# Fitting a helical minibinder to a DUF35 domain

A binder for this site had to meet two kinds of chemistry at once. The target, a DUF35 domain-containing protein from Bacillaceae, offered aliphatic and aromatic side chains on its strands, bordered by charged residues and loop backbone. Burying nonpolar surface is generally favorable, but burying a polar group without a hydrogen-bond partner carries a cost.

Target sequence: MDIRKLLKSILQQYGHDVVYVEKDRRFRCSCYSERSGESADPNCPKCFGTSFYVTFRKVKVRRVISSVPETLIGVNKLTEEGNVTLKAYVYYMEYDAYPKEGDLILEVDWKNGIPVNIKEKLFISVVEPKLGDQGRVEFYQVYCRYTPKGANDDDALSTH

Starting 64-residue minibinder: MSEAEFIFRIFLANSKNPEEAIEAARDYLARYLKYADSEESKKYAKELVDEFEEFVKEYKKENQ

Here is the predicted structure of the unmutated complex.
Amino acid sequence: MDIRKLLKSILQQYGHDVVYVEKDRRFRCSCYSERSGESADPNCPKCFGTSFYVTFRKVKVRRVISSVPETLIGVNKLTEEGNVTLKAYVYYMEYDAYPKEGDLILEVDWKNGIPVNIKEKLFISVVEPKLGDQGRVEFYQVYCRYTPKGANDDDALSTH
Amino acid sequence: MSEAEFIFRIFLANSKNPEEAIEAARDYLARYLKYADSEESKKYAKELVDEFEEFVKEYKKENQ
Repeated sequence: MDIRKLLKSILQQYGHDVVYVEKDRRFRCSCYSERSGESADPNCPKCFGTSFYVTFRKVKVRRVISSVPETLIGVNKLTEEGNVTLKAYVYYMEYDAYPKEGDLILEVDWKNGIPVNIKEKLFISVVEPKLGDQGRVEFYQVYCRYTPKGANDDDALSTH
Repeated sequence: MSEAEFIFRIFLANSKNPEEAIEAARDYLARYLKYADSEESKKYAKELVDEFEEFVKEYKKENQ
């Protein structure tokens, strides 16, 4: 059984397209402040909050929500009031998608193949390549922090 | 859908107004061309810039 072909078939039948925002880690965005060392403007029109120059590509994925250990979502500090959930978005991607931690996934509304609205911006916290026989990558599981709508807005702002 | 329109629409969805999106897309394309490392990729980048500017002209006629 060819796992790469099986996943491709699953994504073609049950998946959807997202916009993958790839950081070019060689070049900082002009919105980044070296003086403060803080993250870039999360609403920067050029870098989408990645703090680096970006490029786009369309990637076929399937997203699920799963309960995960905190280490898989990159959250080592919780507020004393706690988070709403300890869940993650898990994205399945083909072996040649080459996802990287810190890149950004945009869930968008599509109209006639055109992205017309950004529903969610999701930073990749962990990339888990799934290896088959002889160590080749068969597909990726990509983890993003789960924050349901209506969660504490103060916590969402503090995690910029 | 053309790649130029794809790029524009992503920036438009993340921008306050179309002018901000056009500026962001032009910056994207300028860096894309600057960092192209083969004659094939440079040619592709130049064609994409031209395609984008033609798209902007048509967009402005239809929406302004």

The binder approached the site with its first two helices. Each step altered the best design so far, called the current lead. All structures and outcomes below came from computation, and none was checked by experiment.

## Step 1. Position 6

The first replacement was phenylalanine 6 to arginine. In binder helix 1, the phenylalanine had rested against target Val19, Trp110 and Pro115.

Placed in the starting design, arginine seemed highly unfavorable to predicted binding and was dropped. No reliable complex was obtained, probably because a charged group was a poor substitute for a ring on this nonpolar patch.

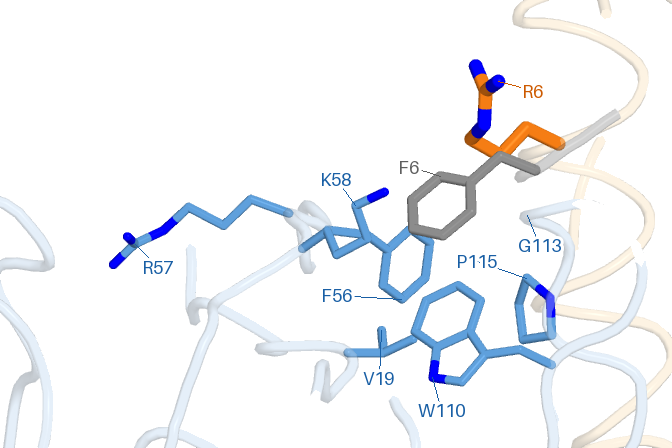
Phenylalanine 6 to arginine near target Val19, Trp110 and Pro115, with the old side chain gray, the new one orange and target residues blue. Each close-up shows one of several predicted models, with close polar atoms joined by dashes; the text counts only contacts that most of the models share.

## Step 2. Positions 13 and 31

This step changed alanine 13 to asparagine and arginine 31 to lysine. The alanine had touched target Asn117 and Ile118, and the arginine, in helix 2, target Tyr53.

Set against the current lead, the variant was about equal in predicted binding and was not kept. Asn13 added contact with target Val116 and a hydrogen bond to the Pro115 backbone, while Lys31 stayed on Tyr53. Binder Asn14 lost its bond to target Lys121, so gain and loss may have cancelled.

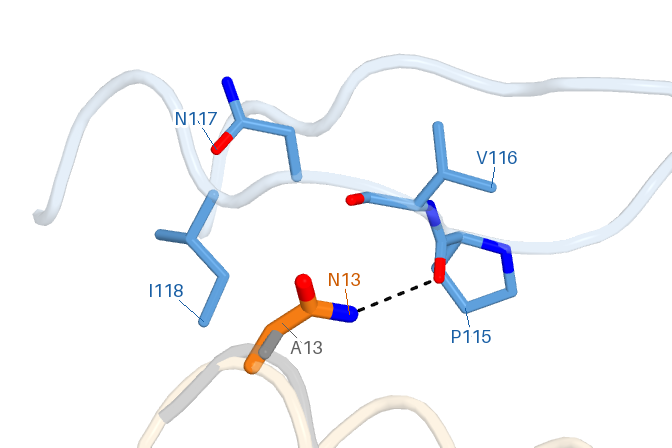
Alanine 13 to asparagine beside target Pro115, Val116, Asn117 and Ile118.

## Step 3. Positions 6 and 9

The replacements were phenylalanine 6 to threonine and arginine 9 to asparagine. The ring had covered target Val19, Trp110 and Pro115, and the arginine had lain along Ile114 and Pro115.

Carrying both, the binder was severely impaired in modelled binding, and the lead stood. Thr6 reached only Pro115 and Asn9 only Ile114, while binder Tyr28 lost its hydrogen bond to the target Phe56 backbone. The shorter side chains probably left nonpolar surface uncovered, though their separate effects were unknown.

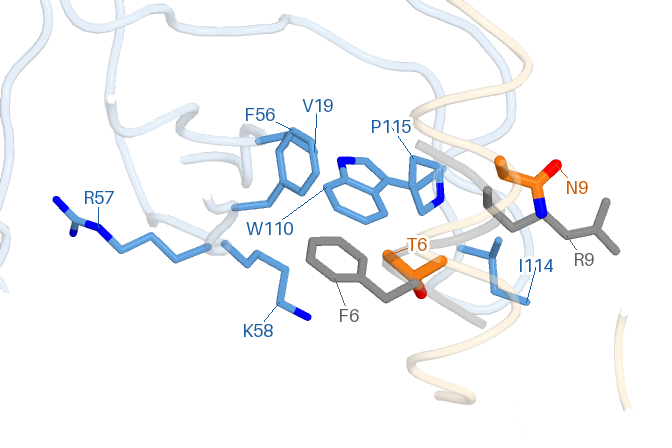
Phenylalanine 6 to threonine and arginine 9 to asparagine near target Val19, Trp110, Ile114 and Pro115.

## Step 4. Position 35

Next came tyrosine 35 to asparagine in helix 2, where the ring had leaned on target Phe27.

The replacement appeared favorable to predicted binding, and the variant became the current lead. Asn35 hydrogen-bonded to target Asp24, binder Arg31 gained a bond to target Tyr53, and binder Phe6 reached target Lys58. A small amide evidently suited this charged loop better than a bulky ring.

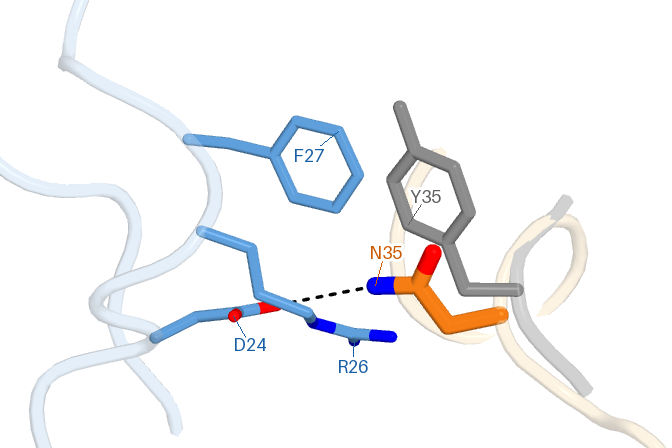
Tyrosine 35 to asparagine beside target Asp24, Arg26 and Phe27.

## Step 5. Position 31

This step changed arginine 31 to tyrosine. The arginine had both packed against target Tyr53 and hydrogen-bonded to it.

Compared with the current lead, the variant's computed binding was inferior, and it was set aside. Tyr31 touched target Phe27 and Tyr53 but formed no hydrogen bond, and binder Asn35 lost its bond to target Asp24. In this setting, ring contact apparently did not repay the lost polar interactions.

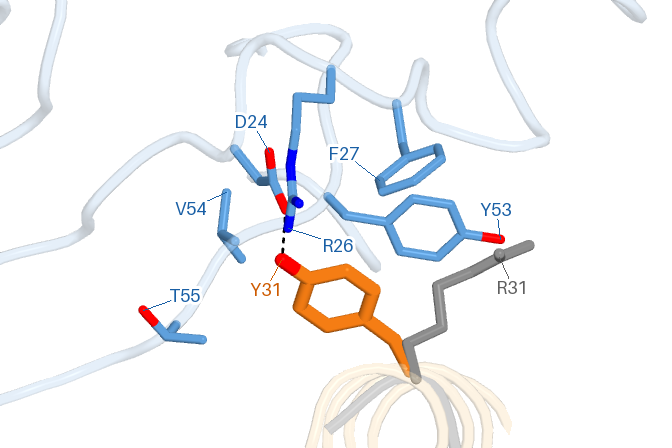
Arginine 31 to tyrosine near target Asp24, Phe27 and Tyr53.

## Step 6. Positions 9 and 11

Helix 1 received arginine 9 to glutamate and phenylalanine 11 to threonine. The arginine had contacted target Ile114 and Pro115, and the phenylalanine Pro45, Lys46, Phe48 and Phe56.

With this pair, the binder's predicted binding fell far below that of the lead, which was retained. The complex could not be modelled with confidence. Removing a ring from an aromatic cluster was a plausible cause, but the charge reversal could also have contributed.

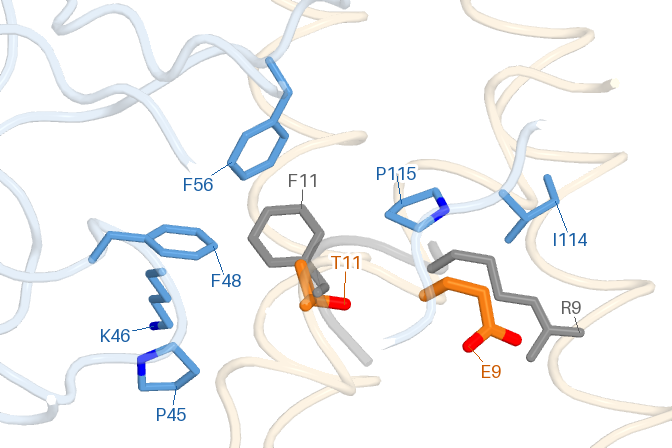
Phenylalanine 11 to threonine and arginine 9 to glutamate near target Phe48, Phe56, Ile114 and Pro115.

## Step 7. Positions 28 and 35

Helix 2 received tyrosine 28 to glutamate and asparagine 35 to arginine. The tyrosine had lain across target Val54, Thr55 and Phe56, bonding to the Phe56 backbone, while the asparagine had bonded to Asp24.

In the current lead, these replacements seemed very unfavorable to computed binding and were discarded. No dependable placement emerged. Glutamate may have put charge against a nonpolar strand, or arginine may have been repelled by target Arg26.

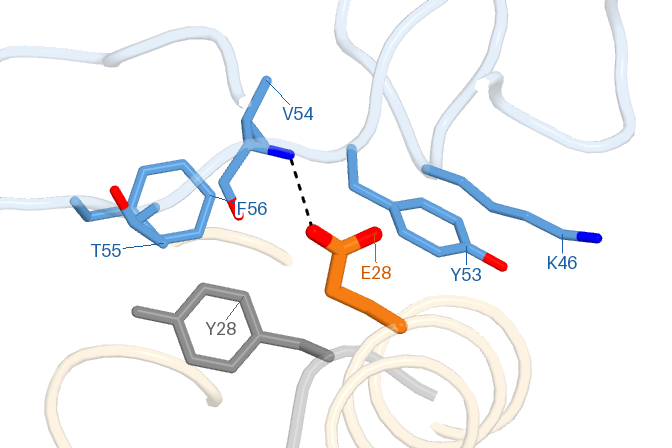
Tyrosine 28 to glutamate near target Val54, Thr55 and Phe56.

## Step 8. Positions 10 and 31

This step combined isoleucine 10 to leucine with arginine 31 to tyrosine. The isoleucine had sat among target Val19, Phe48 and Phe56, and the arginine had bonded to Tyr53.

Set against the current lead, the variant was superior in predicted binding and took its place. Leu10 kept the old contacts and added target Pro115, although binder Phe6 slipped off target Val19 and Lys58. Tyr31 packed on Tyr53 and now hydrogen-bonded to Asp24.

Since tyrosine alone had fared worse in step 5, leucine made the difference in this pairing. Branching farther from the backbone, it may have fitted the hollow better and repositioned the tyrosine.

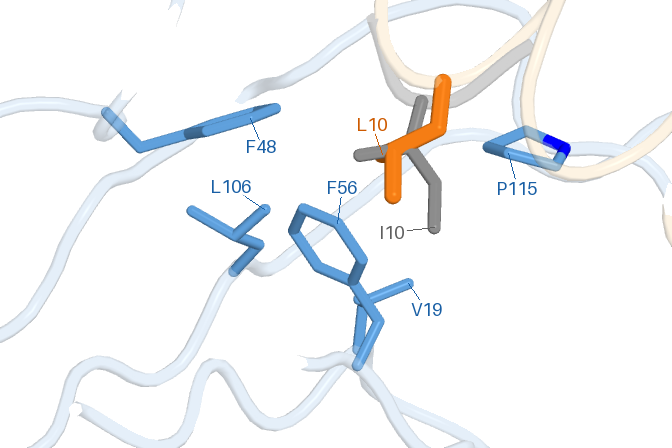
Isoleucine 10 to leucine among target Val19, Phe48, Phe56 and Pro115.

## Step 9. Position 14

The replacement was asparagine 14 to alanine in helix 1. The asparagine had hydrogen-bonded to target Lys121 and the backbone of Cys44 and Pro45, while touching Phe48 and Ile118.

Carrying alanine, the binder was greatly impaired in expected binding, so asparagine stayed. Ala14 touched only Phe48, and binder Leu10 lost contact with that ring. A methyl group cannot hydrogen-bond, and the amide had probably tied the target's loop and strand to the helix.

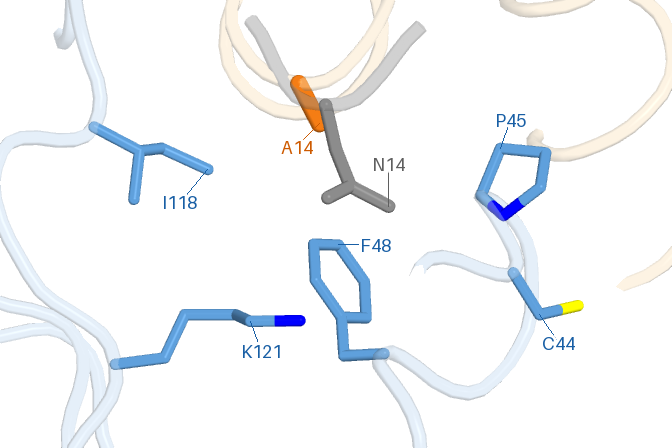
Asparagine 14 to alanine near target Cys44, Pro45, Phe48 and Lys121.

## Step 10. Positions 14 and 45

Here asparagine 14 to alanine was joined by alanine 45 to isoleucine. The asparagine had bridged the target's Cys44 loop and Lys121, whereas binder Ala45, in helix 3, had no consistent target contact.

The pair appeared strongly unfavorable to predicted binding and was rejected. It gave no trustworthy complex. Losing the amide could have been enough, as step 9 suggested, and isoleucine offered no evident rescue.

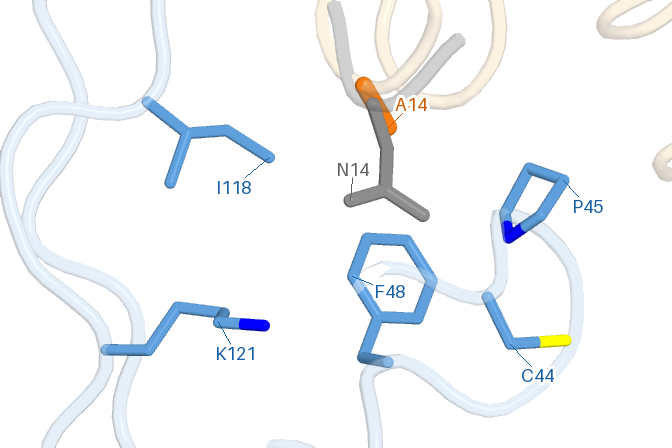
Asparagine 14 to alanine beside target Cys44, Pro45, Ile118 and Lys121.

## Step 11. Positions 5 and 11

The replacements were glutamate 5 to tyrosine and phenylalanine 11 to valine. The glutamate had touched target Ile114, and the phenylalanine Lys46, Phe48 and Phe56.

Beside the current lead, the variant's modelled binding was far inferior, and it was abandoned. Its position on the target was uncertain. Together with step 6, this suggested that position 11 needed size as well as hydrophobicity, although neither step isolated it.

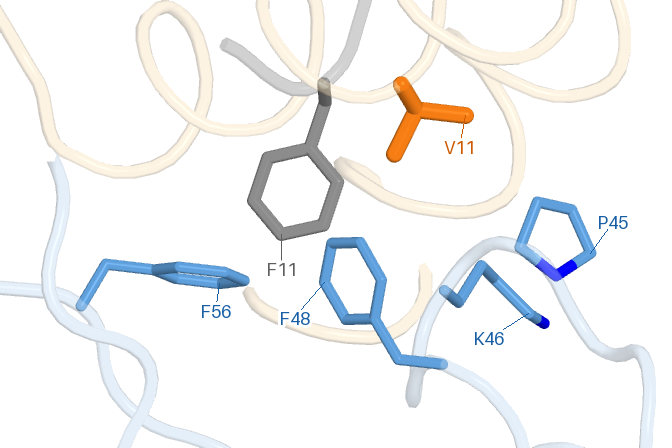
Phenylalanine 11 to valine near target Lys46, Phe48 and Phe56.

## Step 12. Positions 27 and 31

This step changed aspartate 27 to phenylalanine and tyrosine 31 to phenylalanine. The aspartate had lain against target Lys46, and the tyrosine had touched Tyr53 and bonded to Asp24.

With both rings, the binder was heavily impaired in predicted binding, and the lead was unchanged. Binder Phe27 contacted target Lys46 and Tyr53, while Phe31 contacted target Phe27 and Tyr53. The likely costs were a negative charge beside the lysine and the hydroxyl that had reached Asp24.

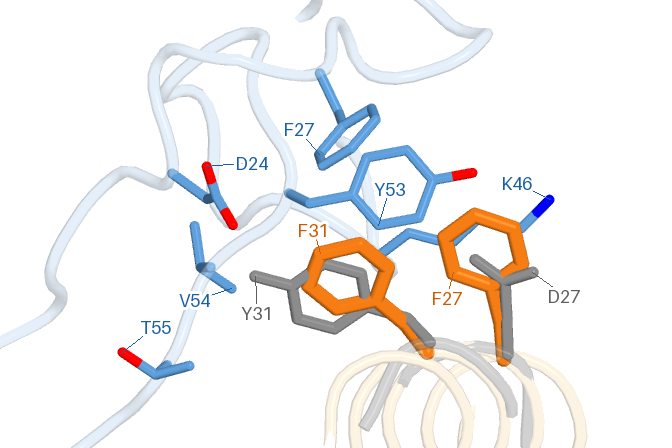
Tyrosine 31 to phenylalanine and aspartate 27 to phenylalanine near target Asp24, Phe27, Lys46 and Tyr53.

## Step 13. Positions 10 and 13

Next came leucine 10 to valine and alanine 13 to glutamine. The leucine had touched target Val19, Phe48, Phe56 and Pro115, and the alanine Asn117 and Ile118.

These replacements seemed unfavorable to computed binding and were not adopted. Val10 fell short of Pro115, Gln13 added Val116, and binder Asn14 lost its Ile118 contact and its bond to the Pro45 backbone. Either an underfilled hollow or crowding by glutamine might have disturbed the asparagine.

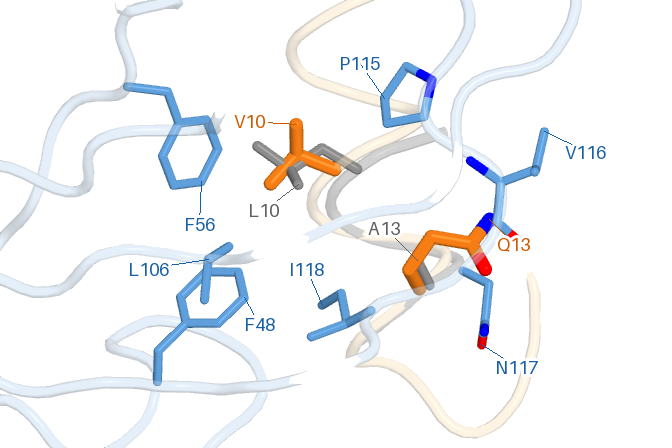
Leucine 10 to valine and alanine 13 to glutamine near target Phe48, Phe56, Pro115 and Val116.

## Step 14. Positions 1 and 28

The replacements were methionine 1 to glutamine and tyrosine 28 to phenylalanine. The terminal methionine had touched target Ile114. By now the tyrosine contacted only target Phe56, without its earlier hydrogen bond.

Against the current lead, the variant's predicted binding was superior, and it became the new lead. Gln1 merely grazed target Asn112 and Ile114, while Phe28 stayed on Phe56. The contacts did not explain the gain, though shedding an unpaired hydroxyl may have helped.

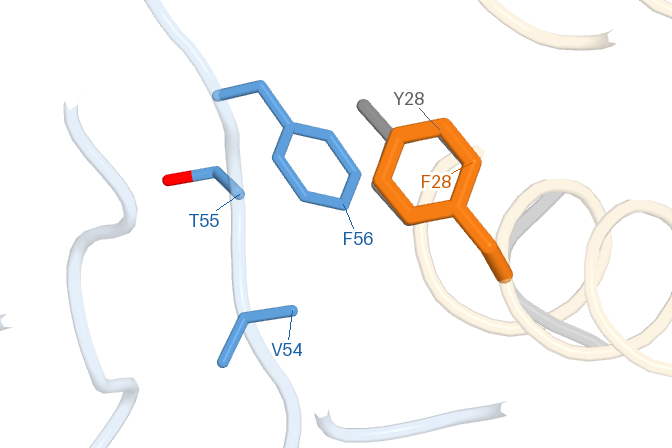
Tyrosine 28 to phenylalanine beside target Val54, Thr55 and Phe56.

## Step 15. Positions 25 and 28

Helix 2 received alanine 25 to serine and phenylalanine 28 to tyrosine. The alanine had no lasting target contact, and the phenylalanine had rested on target Phe56.

Carrying these replacements, the binder was impaired in modelled binding, and neither was kept. Ser25 stayed off the target and Tyr28 still touched Phe56. This agreed with a preference for phenylalanine, but serine could also have destabilized the helix.

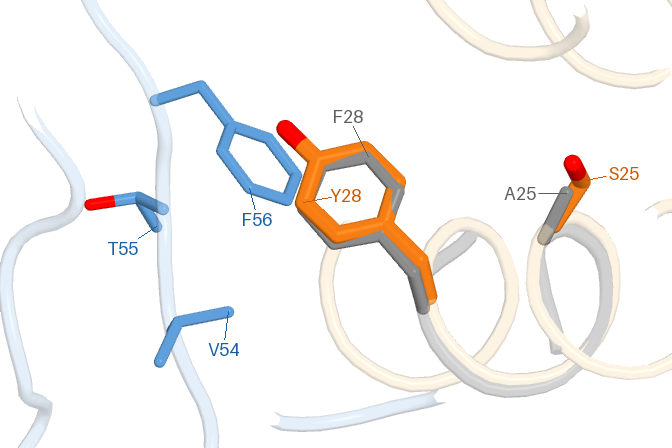
Phenylalanine 28 to tyrosine and alanine 25 to serine, with target Val54, Thr55 and Phe56.

## Step 16. Position 14

Asparagine 14 to alanine was applied to the updated lead, in which the amide still bonded to target Lys121 and the Cys44 and Pro45 backbone.

The replacement again seemed highly unfavorable to predicted binding and was dropped. No credible complex resulted, suggesting that the intervening changes had not made these hydrogen bonds dispensable.

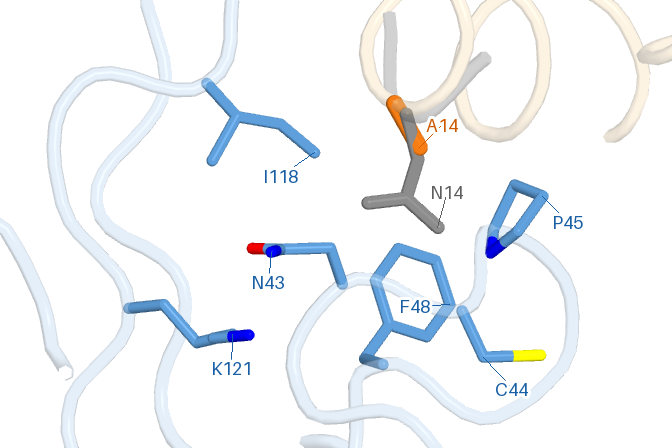
Asparagine 14 to alanine near target Cys44, Pro45, Phe48, Ile118 and Lys121.

## The resulting design and what the target favored

The best design came from step 14 and carried Gln1, Leu10, Phe28, Tyr31 and Asn35. Its interface was modelled with confidence, and its predicted binding was far better than that of the starting design.

Final sequence: QSEAEFIFRLFLANSKNPEEAIEAARDFLAYYLKNADSEESKKYAKELVDEFEEFVKEYKKENQ

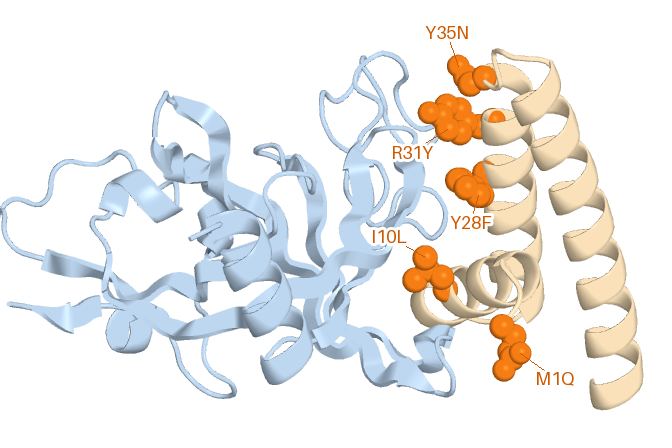
The final complex, with the target pale blue, the binder pale orange and side chains that differ from the start as orange spheres.

The predictions favored a nonpolar core on helix 1: binder Phe6 on target Trp110 and Pro115, Leu10 among Val19, Phe48, Phe56 and Pro115, and Phe11 against Lys46, Phe48 and Phe56. From helix 2, binder Phe28 also covered target Phe56. The preferences at positions 11 and 28 rested only on paired replacements.

Around this core, the models favored well-placed polar groups. The clearest was binder Asn14, bonded to target Lys121 and the Cys44 and Pro45 backbone. Binder Asn35, whose final partner was target Arg26, suited the charged loop. Binder Tyr31 reached target Asp24 when accompanied by Leu10, and binder Asp27 plausibly complemented target Lys46.

The predictions argued against charging or shrinking the core side chains, removing the amide at position 14, and trading polar partners at the rim for additional rings.